# A nanobody interface on an HTH arsR-type domain

## The covered surface

The surface covered by the nanobody combines helical segments, a short stretch of strand and neighbouring loops, one of them acidic. It belongs to a bacterial HTH arsR-type domain-containing protein. All structures and judgements of binding here are computed predictions about the interface, unsupported by experiment.

Target sequence: MATMSDKAQHPHPIDAERVAHAKARVPSAEDAGRLTSLLSMMADPVRLRLIYALDVSEELCVGDLAIALEVSEDSVSYALKLLRSAGLVVTRKQGRVVFNRLAEDFPEPLRDHCLRQLVAITRR

Starting nanobody: QVQLVESGGALVQPGGSLRLSCAASGFEYIPVAVRWYRQAPGKEREWVAGMNLLLGITSYEDSVKGRFTISRDDARNTVYLQMNSLKPEDTAVYYCNVQRDTEYWGQGTQVTVSS

Here is the predicted structure of the unmutated complex.
């Protein structure tokens, strides 16, 4: 005689079509890791304000970014190193001066939606 | 020691296809951000295509969307640009660019689209 405890586990998949649909569409674990790395780059006040400054002013050197953000040059340099290593910021050299700018392939949805629209909302 | 060498530029007829290659040496593997630029005579260098594995993004300048495809082969340390449906306006020197904390550039390869 089978007991109810032996039947407590359901056969899986319960819904094979929904499982197959999800499996075909979820990002791989590797891709999900890349997305969370990108979001982590945006999840810091200094980095966020730095990206915003470059979006509105096109390009700025470390010293001018430090003035604009009212933080130390060391804080700016560290933030820029992270953003450059992620491919979000590129540089242009002119003599001794290194200008920083957003990469041409900076994610446009992040520029339009996360920086320009969401920051404007929070200004209220 | 770090070096990027583009190849595959040629003279082709309008509507033709080319595949450009960018061989990278001096890296353990190609950096996460790779890009192609081009410069036509008398014009400023312009961005054409970019691929960023960290961000999961591939993007193209509007005039080349649907015709050009950027790709990479990490086993061969090579970046590619497949160019289809070529037009005379695509005539330029094409440059490979890769980025870690700094950008690295190749010497360029000439593409000429003419009948």
């Amino acid at each position: 005689m089978a007991t109810m405890s032996d039947k407590a586990q359901h056969p899986h998949p319960i819904d094979a079509e929904r499982v197959a649909h999800a499996k075909a569409r979820v990002p791989s674990a590797e891709d999900a890791g890349r997305l969370t790395s990108l979001l982590s780059m945006m999840a810091d006040p200094v980095r966020l304000r730095l990206i915003y400054a470059l979006d509105v002013s096109e390009e700025l050197c470390v010293g001018d970014l430090a003035i604009a953000l009212e933080v130390s040059e060391d804080s700016v340099s560290y933030a820029l190193k992270l953003l450059r290593s992620a491919g979000l910021v590129v540089t242009r050299k002119q003599g001794r001066v290194v200008f920083n700018r957003l990469a041409e392939d900076f994610p446009e949805p992040l520029r339009d939606h996360c920086l320009r629209q969401l920051v404007a909302i929070t200004r209220r | 020691q770090v070096q990027l060498v583009e190849s595959g530029g040629a003279l082709v007829q309008p509507g033709g296809s080319l595949r450009l290659s960018c061989a990278a040496s001096g890296f353990e593997y190609i950096p996460v951000a790779v890009r192609w630029y081009r410069q036509a005579p008398g014009k400023e260098r312009e961005w054409v295509a970019g691929m960023n594995l960290l961000l999961g993004i591939t993007s193209y300048e509007d005039s080349v969307k649907g015709r050009f495809t950027i790709s990479r082969d990490d086993a061969r340390n090579t970046v590619y640009l497949q160019m289809n449906s070529l037009k005379p306006e695509d005539t330029a020197v094409y440059y490979c660019n890769v980025q870690r904390d700094t950008e690295y550039w190749g010497q360029g390869t000439q593409v000429t689209v003419s009948s």

Numbering is sequential along each chain, without an antibody scheme, and residues are the binder's unless assigned to the target. Initially, CDR2 lies against target Leu38, Ala86, Leu88 and Pro107, while CDR3 meets target Arg84, Val89 and Val90. CDR1 and the framework engage target Glu104 and Asp105. Each trial modifies the best design so far, called the reference, and is compared with it.

## The acidic loop and the strand

Trial 1 puts serine in place of Arg35, a CDR1 residue that forms a salt bridge with target Asp105 and a hydrogen bond to the backbone of target Gly87. The change is predicted to be damaging and is discarded. No reliable pose emerges, probably because serine has neither the charge nor the reach for these interactions.

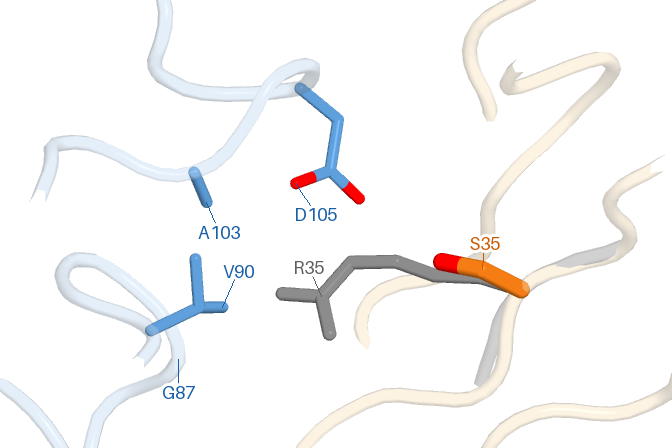
Serine (orange) in place of Arg35 (gray), overlaid on the reference pose, with target Gly87 and Asp105 in blue. Only one of the repeated predictions is pictured each time, with dashes for its possible hydrogen bonds; the discussion ignores those that don't recur across predictions.

Trial 2 has aspartate in place of Glu103, which rests against target Val90 from CDR3. The modelled interaction is essentially unchanged, and the reference stands. Aspartate makes no lasting contact, while binder Val32 gains one with target Gly87, suggesting that glutamate contributes little here.

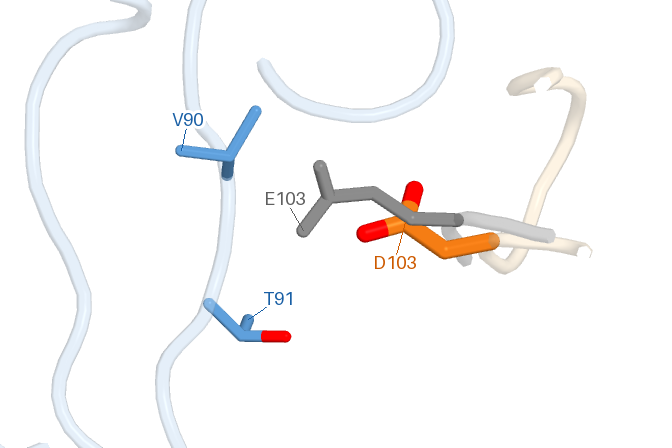
Aspartate in place of Glu103, with target Val90 and Thr91.

## The helical face and the strand

Trial 3 combines tyrosine in place of Leu55 with leucine in place of Glu103. Leu55 touches target Leu38, Leu88 and Pro107, and Glu103 touches target Val90. The pair is predicted to be advantageous and becomes the reference. Tyr55 lies along target Arg34, Ser37 and Leu38, Leu103 grazes target Thr91, and binder Val32 meets target Ser85. The broad ring may cover the helix better, although neither change can be credited alone.

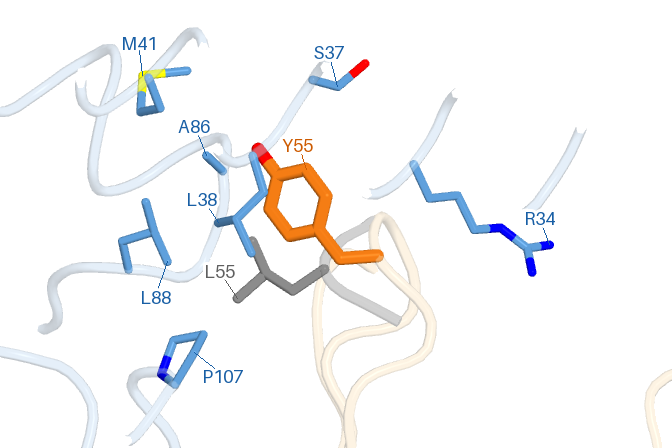
Tyrosine in place of Leu55, with target Arg34, Ser37 and Leu38.

Trial 4 sets arginine in place of Tyr55, the ring against target Arg34, Ser37 and Leu38. The modelled interaction gets much weaker, so tyrosine stays. The binder cannot be placed with confidence; plausibly, aromatic packing is lost and a positive charge is unwelcome near target Arg34.

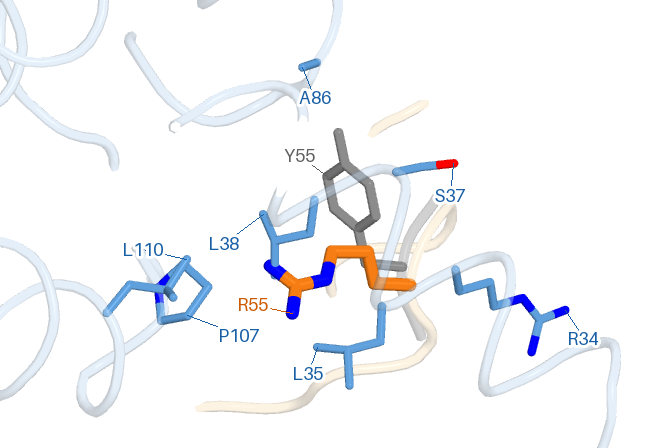
Arginine in place of Tyr55, overlaid on the reference pose, with target Arg34, Ser37 and Leu38.

## CDR2 and the target loops

Trial 5 introduces arginine in place of Gly50, which only brushes target Asp105. This is expected to reduce affinity sharply and is not kept. No dependable pose results. Despite the nearby negative charge, there may be too little room for a long side chain.

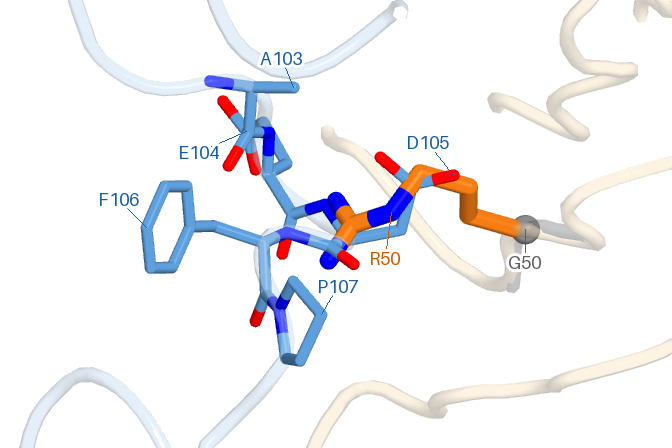
Arginine in place of Gly50, overlaid on the reference pose, with target Glu104, Asp105 and Phe106.

Trial 6 puts lysine in place of both Gly50 and Ser59. The glycine skims target Asp105, while the serine packs against that residue and hydrogen-bonds to its backbone. The combination is predicted to be severely damaging and is dropped. With no credible pose, crowding at position 50 and loss of the serine's bond both remain possible causes.

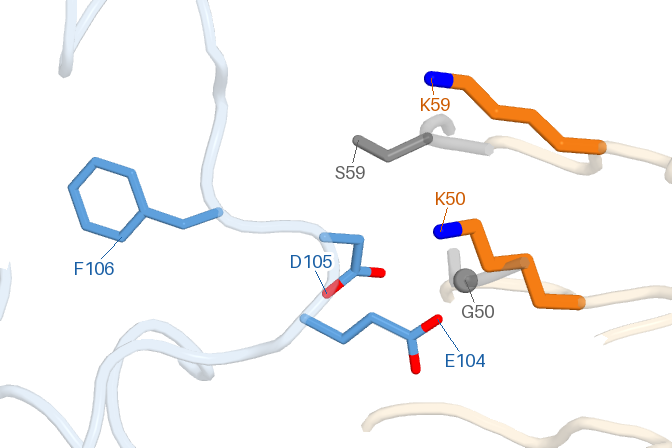
Lysines in place of Gly50 and Ser59, with target Glu104, Asp105 and Phe106.

Trial 7 tests aspartate in place of Ile57, which lightly touches target Leu38 and Pro107. The modelled interaction becomes far weaker, and isoleucine remains. The complex has no well-defined arrangement, perhaps because a carboxylate would shed water beside these nonpolar residues without gaining a partner.

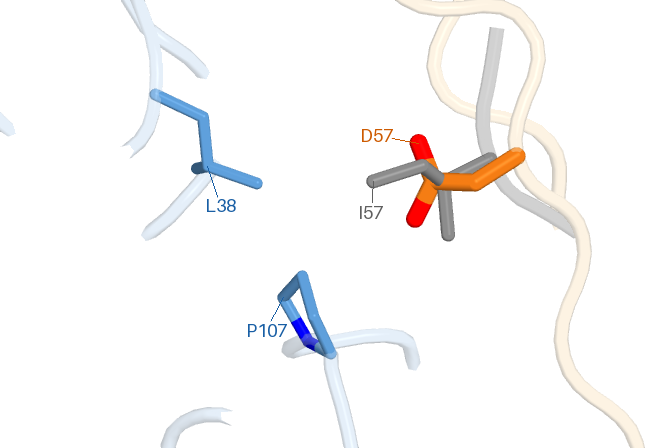
Aspartate in place of Ile57, overlaid on the reference pose, with target Leu38 and Pro107.

Trial 8 pairs lysine in place of Gly50, at the fringe of target Asp105, with asparagine in place of Leu54, which leans on target Ala86. Predicted affinity falls steeply, and neither change is retained. The pose is uncertain. Added bulk at position 50, lost nonpolar contact at 54, or both could be responsible.

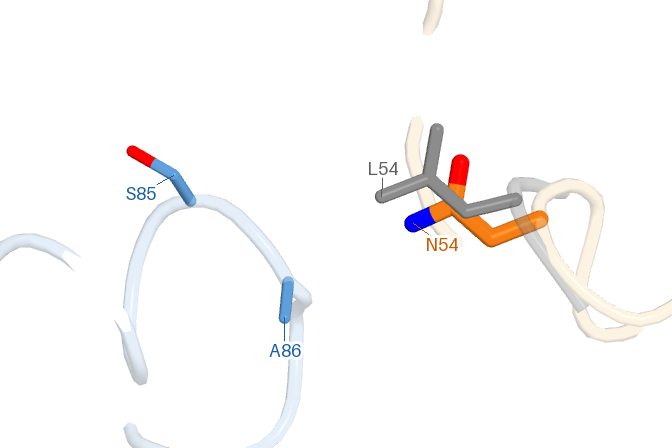
Asparagine in place of Leu54, with target Ser85 and Ala86.

Trial 9 uses serine in place of Asn52, which hydrogen-bonds to the backbone of target Ala86. The change is predicted to be tolerated, leaving the reference as it is. Serine finds no steady partner, and binder Tyr55 loses touch with target Arg34, so both contacts appear dispensable.

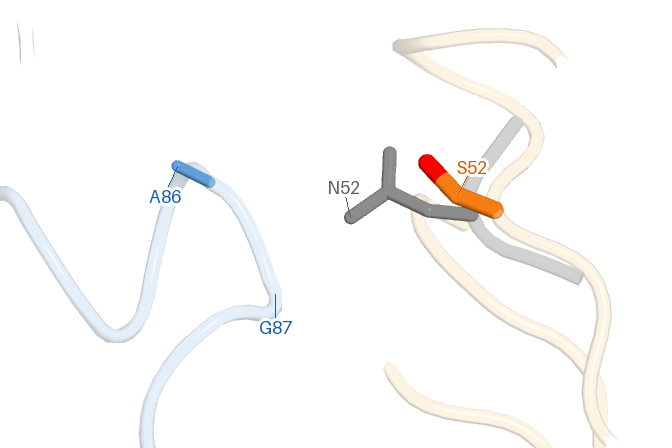
Serine in place of Asn52, with target Ala86 and Gly87.

## CDR3 and CDR1 around the strand

Trial 10 puts isoleucine in place of Leu103, which makes only glancing contact with target Thr91. The modelled interaction gets stronger, and this design becomes the reference. Ile103 settles against target Val90, where branching nearer the backbone may fit better. Other shifts could contribute: binder Asp101 forms a salt bridge with target Arg84, binder Val32 reaches target Gly87, and binder Tyr55 exchanges target Arg34 for target Leu88.

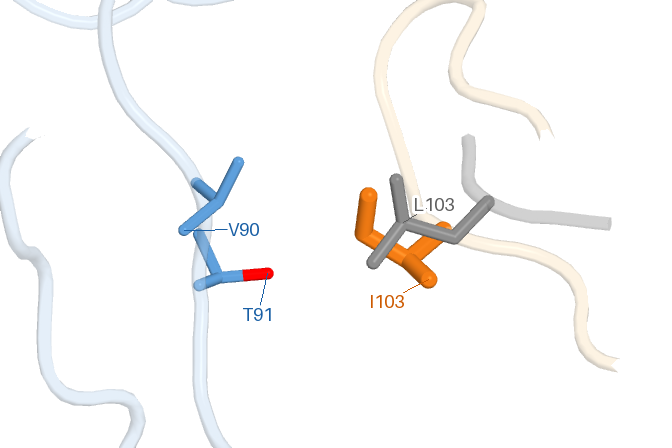
Isoleucine in place of Leu103, with target Val90 and Thr91.

Trial 11 has lysine in place of Arg35, the link to target Asp105 and the target Gly87 backbone. It is predicted to be highly damaging, and arginine is kept. No trustworthy pose is found. Positive charge alone seems insufficient, probably because arginine's flat guanidinium group can bond to both partners at once.

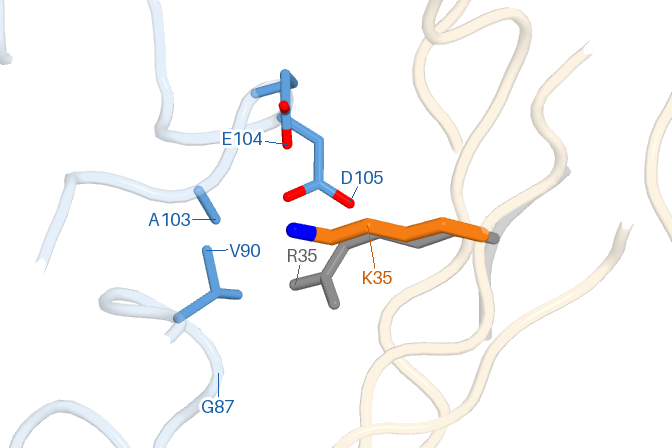
Lysine in place of Arg35, overlaid on the reference pose, with target Gly87 and Asp105.

## The nonpolar patch and its borders

Trial 12 introduces tyrosine in place of Ile57, which just reaches target Leu38 and Pro107. The change is expected to enhance affinity and is carried into the reference. Tyr57 packs against both residues, suggesting that its ring fills space that isoleucine leaves open.

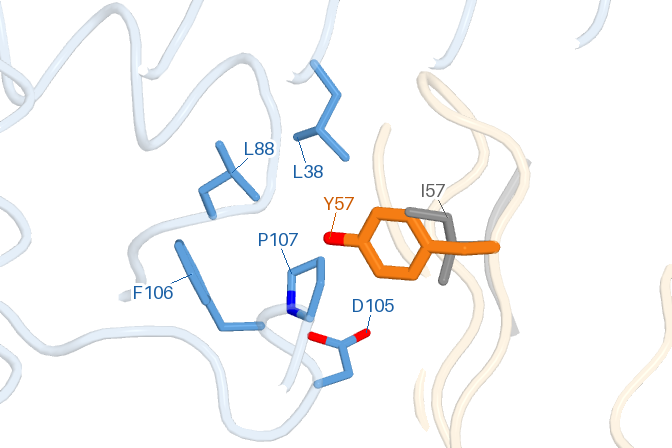
Tyrosine in place of Ile57, with target Leu38 and Pro107.

Trial 13 combines serine in place of Gly50, which grazes target Asp105, with leucine in place of Tyr55, which now covers target Ser37, Leu38, Ala86 and Leu88. The modelled interaction weakens greatly, and the reference holds. Ser50 hydrogen-bonds to target Asp105, Leu55 keeps the ring's contacts except target Ala86, and binder Val32 loses target Gly87. The new bond apparently cannot offset reduced packing or the loss of glycine, and the trial does not separate those costs.

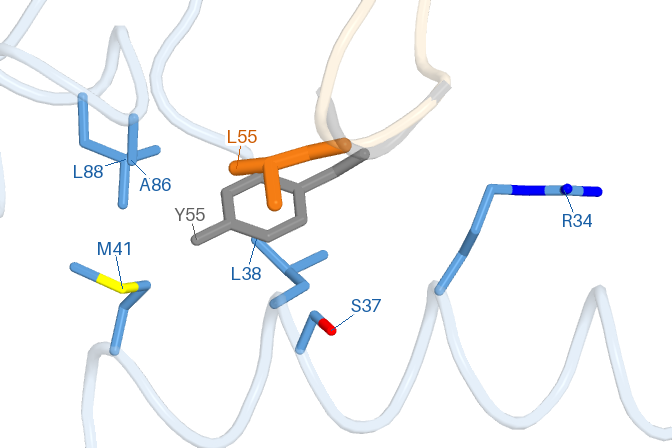
Leucine in place of Tyr55, with target Ser37, Leu38, Ala86 and Leu88.

Trial 14 sets valine in place of Leu54, whose partner is target Ala86. This is predicted to be tolerated but is not adopted. Valine keeps that contact, so a smaller nonpolar group seems adequate. Binder Ser59 gains packing against target Asp105, while binder Val32 loses target Ser85, Ala86 and Gly87.

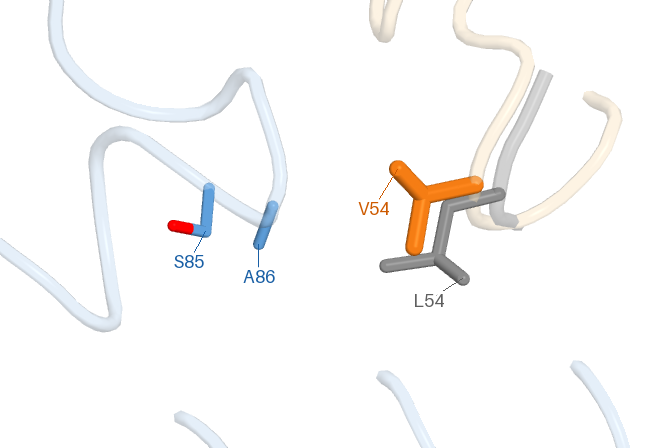
Valine in place of Leu54, with target Ser85 and Ala86.

Trial 15 again has valine in place of Leu54, beside target Ala86, and adds tyrosine in place of Val32, which touches target Ser85, Ala86 and Gly87. Expected affinity stays about level, and the reference is unchanged. Tyr32 meets target Arg84 and Ser85, and Val54 retains target Ala86. Binder Ser59 gains target Asp105 as binder Tyr57 loses target Leu38, so gains and losses may cancel.

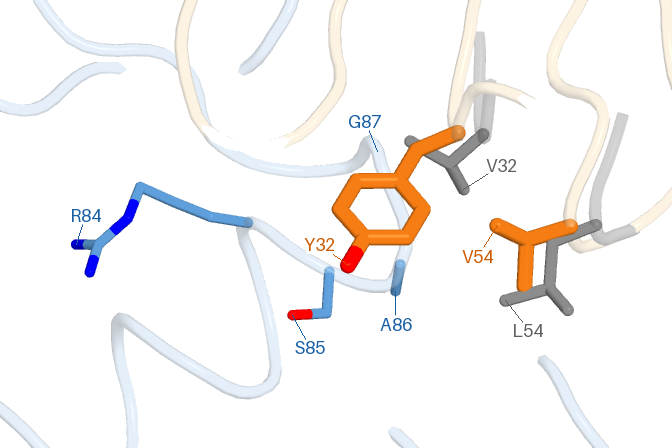
Tyrosine in place of Val32 and valine in place of Leu54, with target Arg84, Ser85, Ala86 and Gly87.

Trial 16 tests only lysine in place of Gly50, the marginal neighbour of target Asp105. The change is expected to reduce affinity greatly and is rejected. No reliable pose emerges, consistent with crowding. This lysine could therefore account for trials 6 and 8, leaving the effects of their other changes unresolved.

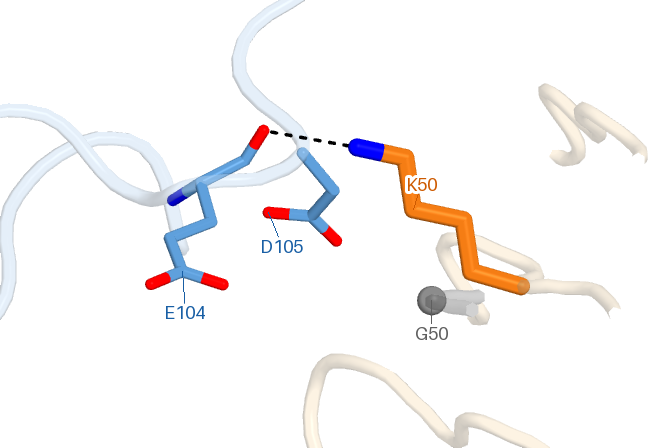
Lysine in place of Gly50, with target Glu104 and Asp105.

## The interface as a whole

The best design is that of trial 12, with tyrosine in place of both Leu55 and Ile57 and isoleucine in place of Glu103. Its modelled interaction is far stronger than that of the starting nanobody, although confidence in the interface is moderate.

Final nanobody: QVQLVESGGALVQPGGSLRLSCAASGFEYIPVAVRWYRQAPGKEREWVAGMNLLYGYTSYEDSVKGRFTISRDDARNTVYLQMNSLKPEDTAVYYCNVQRDTIYWGQGTQVTVSS

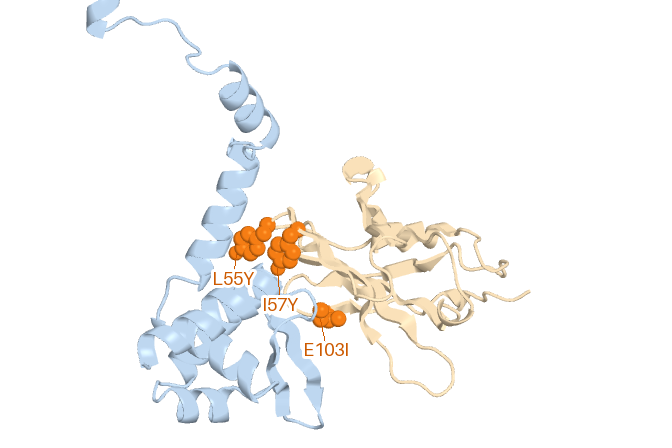
The final complex, with the target pale blue, the binder pale orange and side chains that differ from the start as orange spheres.

The predictions favor arginine at binder position 35, bridging target Asp105 and Gly87, together with well-fitted packing: tyrosine at 57 over target Leu38 and Pro107, isoleucine at 103 against target Val90 and, on less direct evidence, tyrosine at 55 along the helix. Binder Tyr37 and Trp47 meet the acidic loop and binder Gln99 bonds to the target backbone, but their importance is untested. Positions 32, 52 and 54 appear more permissive. The models argue for keeping glycine at 50, and against long basic side chains there, serine or lysine at 35, arginine at 55 and aspartate at 57.